# Designing a minibinder against a HicA family toxin

A phenylalanine offers its ring from a helix of the target, a type II toxin-antitoxin system HicA family toxin from Bacteroidota. Nearby lie strand tyrosines and a histidine-rich loop. The binder is a helical protein of 94 residues. All structures and binding effects here are computed, not measured.

Target sequence: MAVLDPKKAISNLLQKGFIKESSHHHYYEFWHDNKLVARTYSSHNGQELNDFLIASMAKQCGMPKKFFIEFAKCTKSKEDFINLLKEKGDI

Starting binder: SGKRRVLRRFGRFLRRQVRRYAADKDLLGVFQQFVAGHEAIEPDDFEGHEKALVAVIDQLRNYEASPEFSPAQKEVLRRVREMTERFLAEFRAN

A model of the two together, with the target as the first chain:
Amino acid sequence: MAVLDPKKAISNLLQKGFIKESSHHHYYEFWHDNKLVARTYSSHNGQELNDFLIASMAKQCGMPKKFFIEFAKCTKSKEDFINLLKEKGDI
Amino acid sequence: SGKRRVLRRFGRFLRRQVRRYAADKDLLGVFQQFVAGHEAIEPDDFEGHEKALVAVIDQLRNYEASPEFSPAQKEVLRRVREMTERFLAEFRAN
């Protein structure tokens, strides 16, 4: 069972190229070559990301759950994510 | 099985909320994320689905307490939580 600090997880997504949607502050998007390739939702209410929410966010980002956890903890890079997307054929 | 039928009905219920509230970006985001989480669990992983039903209920309680949502939005979230509680009870009974 995994638990993540939502503020650190979101900060790490932003550092690796996710952007906050301008029209809604709870959506985080990853764009590659002007194509939206991942979009996830996270509220700012300070509660821990439980295993269910982690799995939900991973699926919304097109990542295996373990990959998402490592990405949110900085053990996977933006380049690792781009390579994942290429291997899956998403880009 | 009865559990599988309950889970199919819950998935359909969540997807209905996505359609019903498509114009409300706050509620849409919440319900789309719940659909994603539900669909990430193998259909026969009953332990995982029970934990997910509990997690959805807990998360809805958190949203209902959050100043991020309007009173009208909180009423919808409360109704969805009460229905999810009924799905959990039905799931456990089958």

The binder's second helix initially runs past target Tyr27, Tyr41 and Ser56, while its third covers that phenylalanine, Phe52. Every mutation is in the binder, and each variant is built on the best design so far.

## Lysine in place of Ala36 and Ala55, glutamate in place of Ala52, serine in place of Asn62

Is this variant predicted to bind worse than the starting design?

Result: Yes, far worse, and it is dropped. No reliable placement emerges. Originally, Ala52 and Ala55 rest on target Phe52, Ala36 meets target Ser56 and Gln60, and Asn62 hydrogen-bonds to target Gln47. Long, charged side chains may suit the ring poorly.

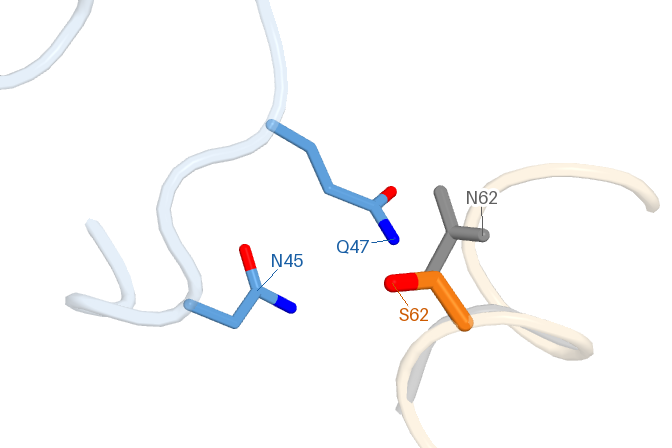
Serine in place of Asn62, overlaid on the earlier pose near target Asn45 and Gln47, with the old side chain gray, the new orange and target residues blue. In every panel, a dashed line is a polar contact in that particular model; the text counts only contacts that most of the models share.

## Aspartate in place of Gly29, alanine in place of Gln59, lysine in place of Asn62, leucine in place of Tyr63

Briefly: these mutations and predicted binding?

Result: They impair it greatly and are discarded. With the complex uncertain, no single cause stands out. Gly29's backbone originally bonds to target Tyr27, and Gln59 lies against target Leu53, which alanine may be too short to reach.

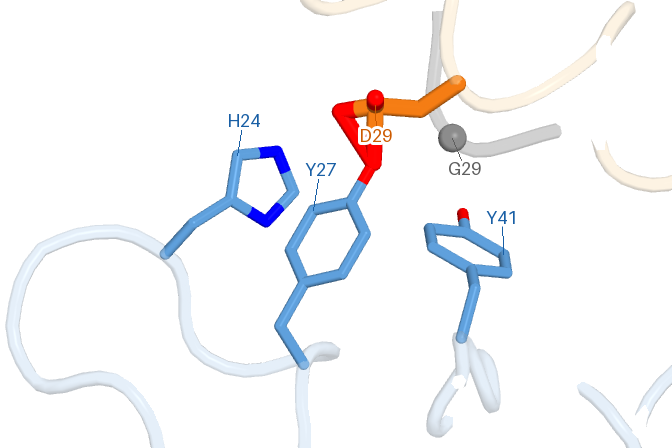
Aspartate in place of Gly29, with target His24, Tyr27 and Tyr41.

## Serine in place of Gln33, asparagine in place of Glu39, threonine in place of Ser66, valine in place of Phe69

Should I expect these mutations to leave binding intact, or change it?

Result: Expect a large change for the worse, so none is kept. The variant cannot be placed reliably. Shortening Gln33 is a plausible cause, since it hydrogen-bonds to target Gln60 and the backbone of Tyr41, whereas binder Ser66 and Phe69 only graze the target.

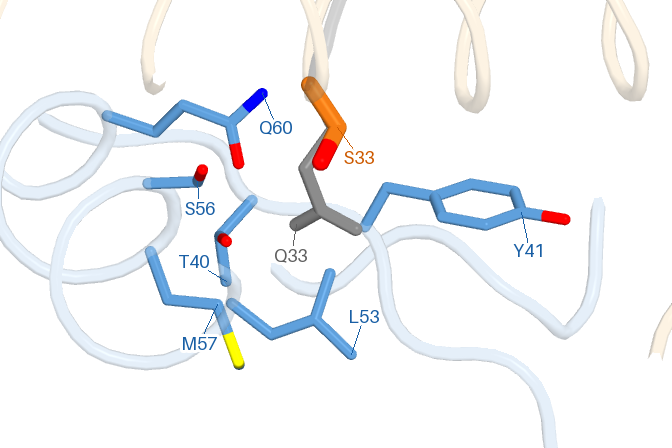
Serine in place of Gln33, overlaid on the earlier pose near target Tyr41, Ser56 and Gln60.

## Asparagine in place of Glu39, tyrosine in place of Asn62

Does this pair make a worse binder than the best design so far?

Result: No, predicted binding is about the same, and the starting design stays. Asn39 largely withdraws from target Lys59. Tyr62 still lies against target Gln47 but moves its hydrogen bond to the backbone of Asn45. Both positions appear somewhat tolerant.

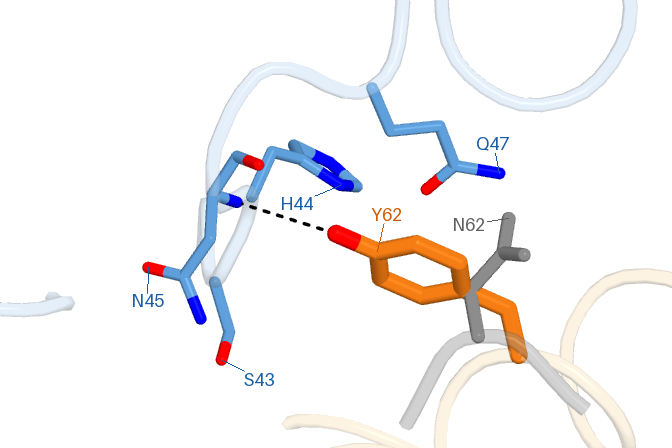
Tyrosine in place of Asn62, with target Asn45 and Gln47.

## Glutamate in place of Lys25, leucine in place of Val30, asparagine in place of Gln33, proline in place of Gly37

In short, what do these do to predicted binding?

Result: They impair it severely and are dropped. No dependable complex forms in the model. Proline could distort the helix where Gly37's backbone bonds to target Ser56, and asparagine may fall short of Gln33's partners.

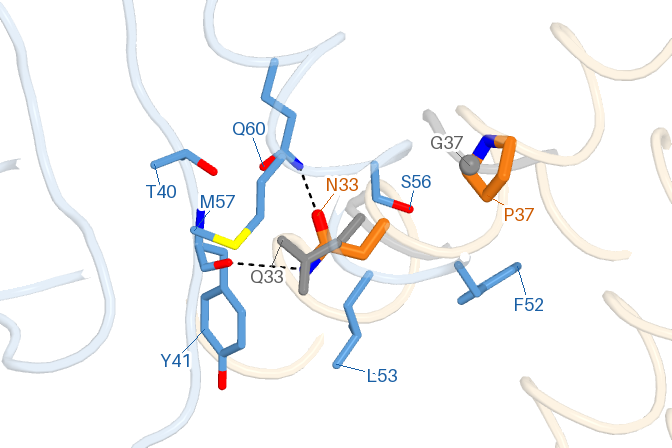
Asparagine in place of Gln33 and proline in place of Gly37, with target Tyr41, Phe52 and Ser56.

## Leucine in place of Gln59, aspartate in place of Tyr63

Should I expect binding to stay intact with this pair, or change?

Result: Expect a change for the better, and both are carried forward. Gln59 rests only on target Leu53, while leucine also reaches Phe52 and His44. Asp63 hydrogen-bonds to target His44, where tyrosine only skimmed the surface. Nonpolar packing and a polar partner for the loop may both contribute.

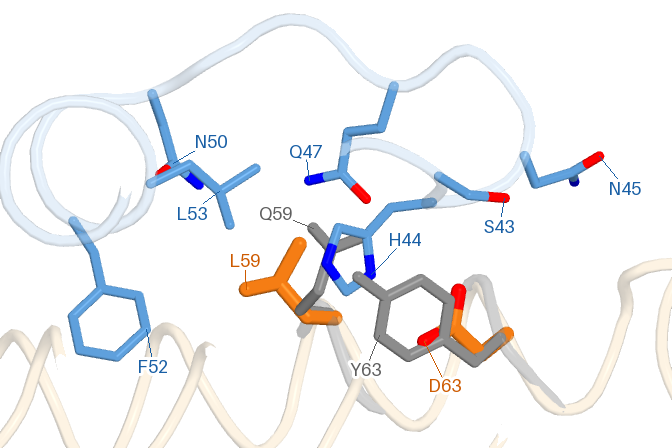
Leucine in place of Gln59 and aspartate in place of Tyr63, with target His44, Phe52 and Leu53.

## Lysine in place of Asp26, glycine in place of Ser66

Is predicted binding worse with these than in the best design so far?

Result: Yes, it is worse, and neither is kept. Lys26 gains contact with target His24, but Gly66 mostly loses serine's contact with target Asn45. That loss, or added positive charge facing a basic target, could be responsible.

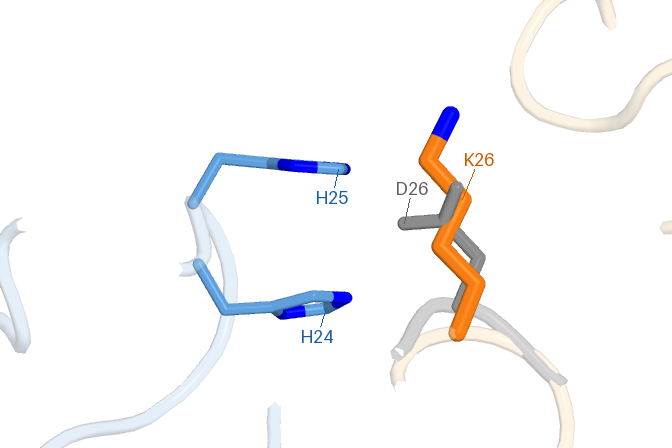
Lysine in place of Asp26, with target His24 and His25.

## Leucine in place of Ala36 and Asn62, phenylalanine in place of Leu59, aspartate in place of Glu68

Briefly: this set and predicted binding?

Result: It impairs binding greatly and is discarded. Leu36 adds contact with target Lys59, but Phe59 and binder Ala55 both leave target Phe52. Leu62 gives up a hydrogen bond to target His44's backbone, and Asp68 loses one to target Ser43. Uncovering Phe52 may be part of the cost.

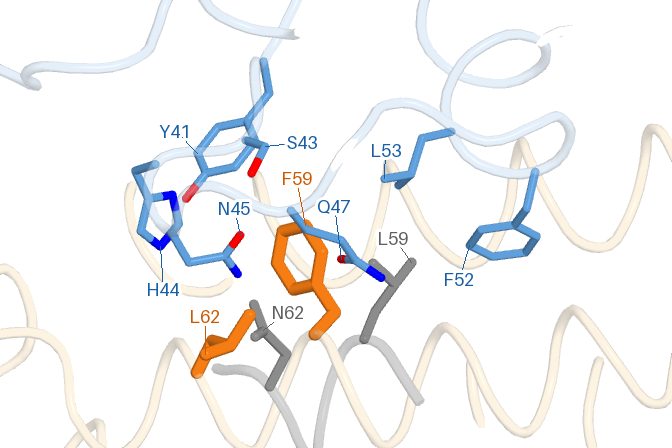
Phenylalanine in place of Leu59 and leucine in place of Asn62, with target Asn45, Gln47 and Phe52.

## Leucine in place of Gly29 and Gly37, phenylalanine in place of Gln33, tyrosine in place of Ala55

Should I expect these larger side chains to preserve binding, or change it?

Result: Expect it to become far worse, so they are dropped. The binder's position is unresolved. The glycines bond through their backbones to target Tyr27 and Ser56, and Ala55 sits against target Phe52. So much added bulk may prevent a close approach.

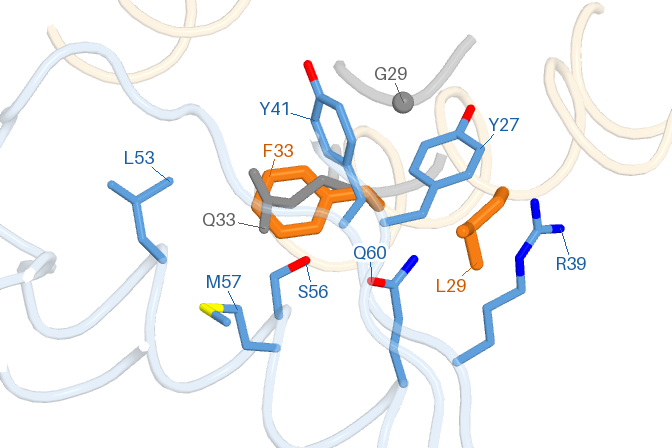
Phenylalanine in place of Gln33 and leucine in place of Gly29, with target Tyr27, Tyr41 and Ser56.

## Tyrosine in place of Ala36, serine in place of Gly37, asparagine in place of Asp58, threonine in place of Pro67

Is this variant expected to bind worse than the best design so far?

Result: Yes, far worse, and it is set aside. It has no trustworthy placement. Asp58 and Pro67 hardly reach the target, so suspicion falls on positions 36 and 37, beside target Ser56. Every variant replacing Gly37 has fared badly, though always with other mutations.

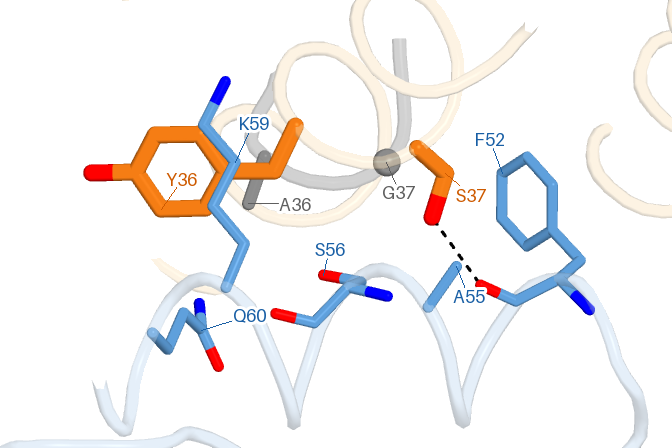
Tyrosine in place of Ala36 and serine in place of Gly37, with target Ser56, Lys59 and Gln60.

## Valine in place of Gly29, tyrosine in place of Val30, isoleucine in place of Gln33, threonine in place of Asp63

In brief, how does predicted binding respond?

Result: It is impaired, and none is kept. Val29 rests on target Tyr27 and Tyr30 on target His44. However, Ile33 cannot make glutamine's hydrogen bonds to target His44 and the Tyr41 backbone, and Thr63 loses aspartate's bond to His44. The new packing apparently fails to compensate.

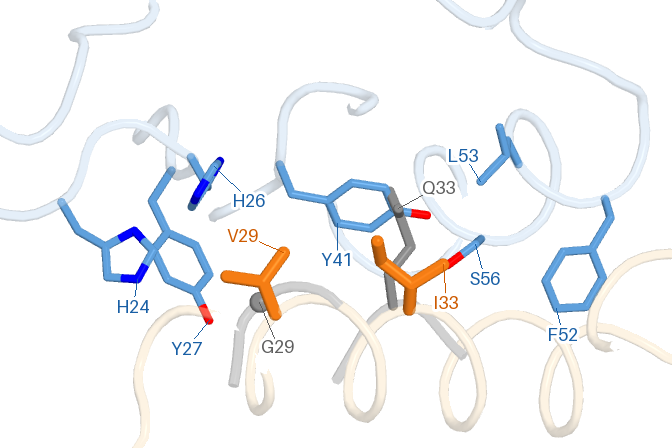
Isoleucine in place of Gln33 and valine in place of Gly29, with target Tyr27, Tyr41 and Ser56.

## Serine in place of Asp26, tryptophan in place of Phe69

Should I expect this pair to leave binding intact, or change it?

Result: Expect it to stay intact, so the best design so far stands. Ser26 gains a hydrogen bond to target His25, and binder Lys25 pairs with target Glu21 while leaving His24. Tryptophan, like phenylalanine, only brushes target Tyr41. The added bonds bring no clear benefit.

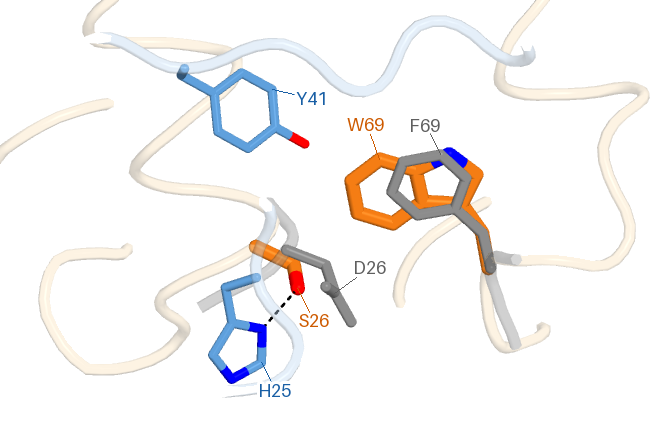
Serine in place of Asp26 and tryptophan in place of Phe69, with target His25 and Tyr41.

## Arginine in place of Lys25, proline in place of Gly29, aspartate in place of Glu39, lysine in place of Glu68

Do these make a worse binder than the best design so far?

Result: No, it is predicted to bind about the same, and is not adopted. Arg25 bonds to target Ser23's backbone. Pro29 trades a backbone hydrogen bond for packing against target Tyr27 and Tyr41, and Asp39 retreats from target Lys59. Lys68 still bonds to target Ser43 despite its reversed charge. Gains and losses may cancel.

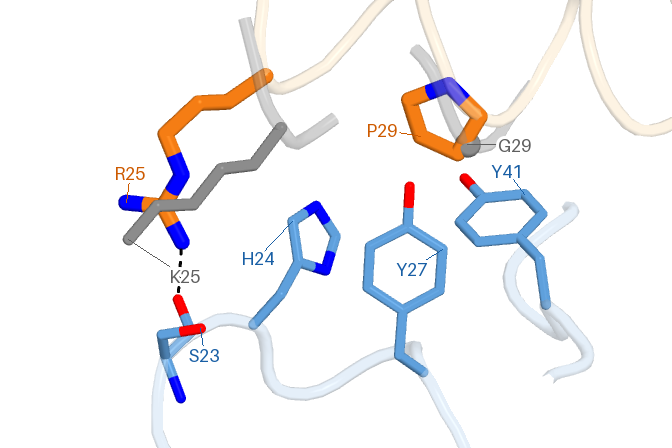
Arginine in place of Lys25 and proline in place of Gly29, with target Ser23, His24, Tyr27 and Tyr41.

## Methionine in place of Leu28, threonine in place of Glu68

Briefly: these two and predicted binding?

Result: No clear effect, and neither is kept. Position 28 stays marginal to target Tyr27. Thr68 loses glutamate's hydrogen bonds to target His26 and Ser43, suggesting that they contribute little in this pose.

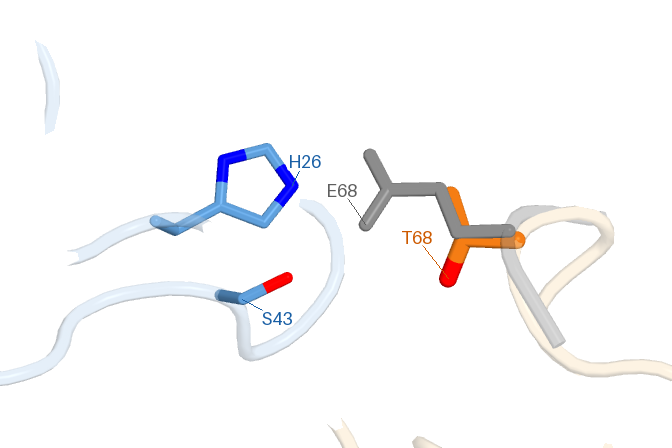
Threonine in place of Glu68, with target His26 and Ser43.

## Arginine in place of Lys25, tyrosine in place of Gln33, serine in place of Ala55, asparagine in place of Asp58

Should I expect binding to remain as it is, or change?

Result: Expect a change for the better, and all are carried forward. The binder shifts, and Tyr33 spreads across target Tyr41, Leu53, Ser56, Met57 and Gln60, more broadly than glutamine. Arg25 forms a salt bridge with target Glu21, despite nearing positive Arg39. Ser55 bonds to target Asn50, while Asn58 stays peripheral. The ring looks important, but its effect is not isolated, and phenylalanine here belonged to a far worse variant.

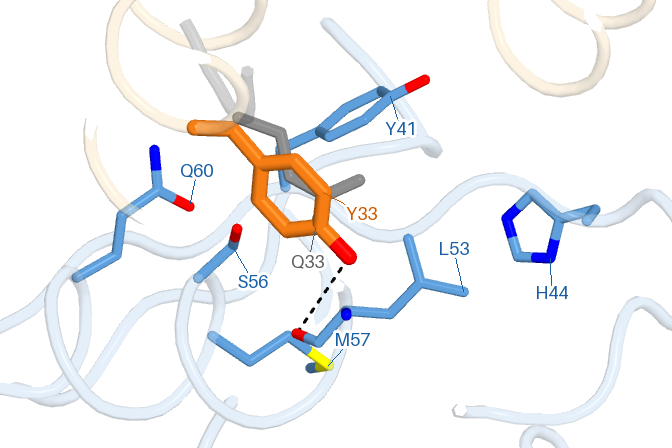
Tyrosine in place of Gln33, with target Tyr41, Leu53, Ser56, Met57 and Gln60.

## Phenylalanine in place of Ala36, glycine in place of Ala52

Is this a worse binder than the best design so far?

Result: No, it is predicted to bind better, and both are kept. Ala36 now touches only target Lys59, whereas phenylalanine also covers Ser56 and Gln60. Gly52 nearly loses target Phe52, so the added ring seems the likelier contributor. Earlier large residues at 36 appeared in far worse variants, but with different accompanying mutations and before the shift.

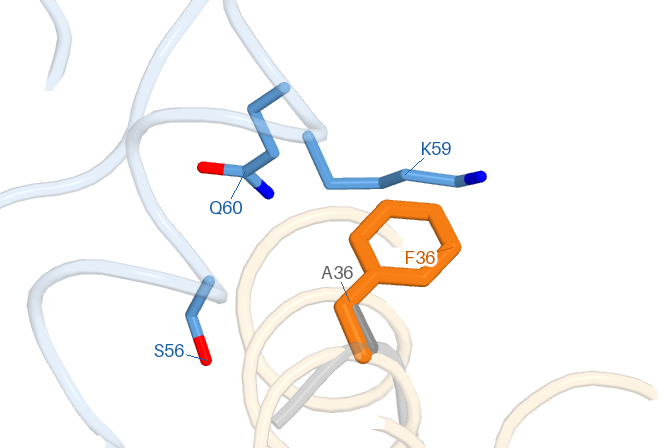
Phenylalanine in place of Ala36, with target Ser56, Lys59 and Gln60.

## Aspartate in place of Tyr33, methionine in place of Glu68

In short: this pair and predicted binding?

Result: It impairs binding greatly and is dropped. The binder shifts again. Asp33 gains a salt bridge with target Lys59 but abandons Tyr41, Leu53 and Met57. Met68 keeps contact with target His24 but loses glutamate's hydrogen bonds to that loop. A charge pair seems a poor substitute for the ring, though either mutation could contribute.

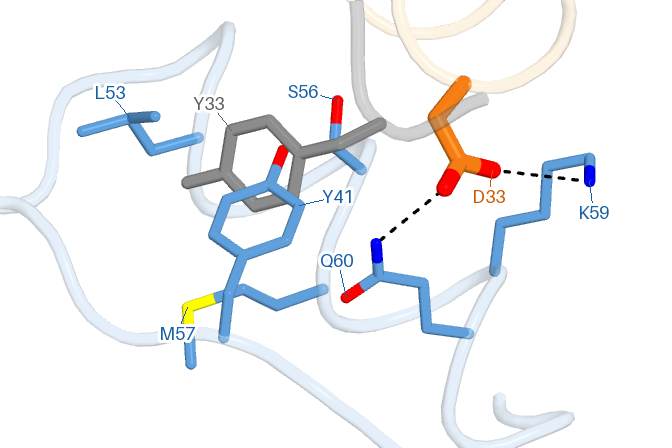
Aspartate in place of Tyr33, with target Tyr41, Leu53, Met57, Lys59 and Gln60.

## The final design

The overall best is the variant that introduces Phe36 and Gly52. It also carries Arg25, Tyr33, Ser55, Asn58, Leu59 and Asp63. It is predicted to bind far better than the starting design, with a confidently modelled interface.

Final binder: SGKRRVLRRFGRFLRRQVRRYAADRDLLGVFQYFVFGHEAIEPDDFEGHEKGLVSVINLLRNDEASPEFSPAQKEVLRRVREMTERFLAEFRAN

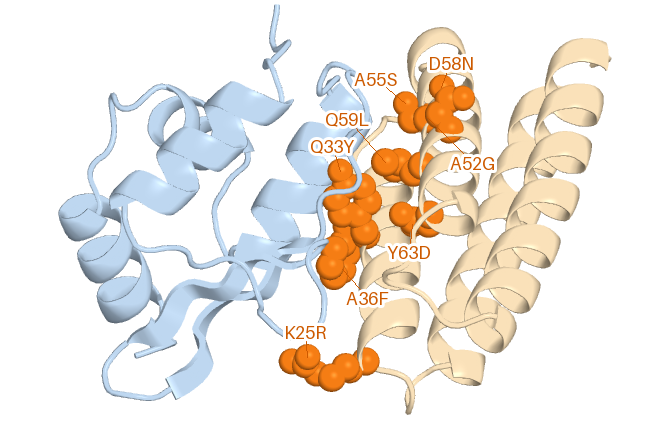
The whole final complex, with the target pale blue, the binder pale orange and side chains that differ from the start as orange spheres.

## What does this target want from a binder?

The predictions favor aromatic packing from the second helix: Tyr33 against target Tyr41, Leu53 and Met57, and Phe36 over target Ser56, Lys59 and Gln60. Beside them, they favor keeping Gly37, whose backbone bonds to target Ser56. Target Phe52 ends up covered by the binder's nonpolar Ile41 and Val56.

Around this core, they favor polar partners: Arg25 for target Glu21, Asp26 for target Arg39, Ser55 for target Gln47 and Asn50, and Asp63 for target Tyr41 and Ser43. Leucine is favored at 59, where it finally rests on target Ser43. Binder residues 66, 68 and 69 line the histidine-rich loop.

The predictions disfavor short polar residues at 33, replacing Gly37, and charged or bulky residues at 52 and 55. Each of these inferences comes from mutations made together, so it may depend on the neighboring residues and the pose.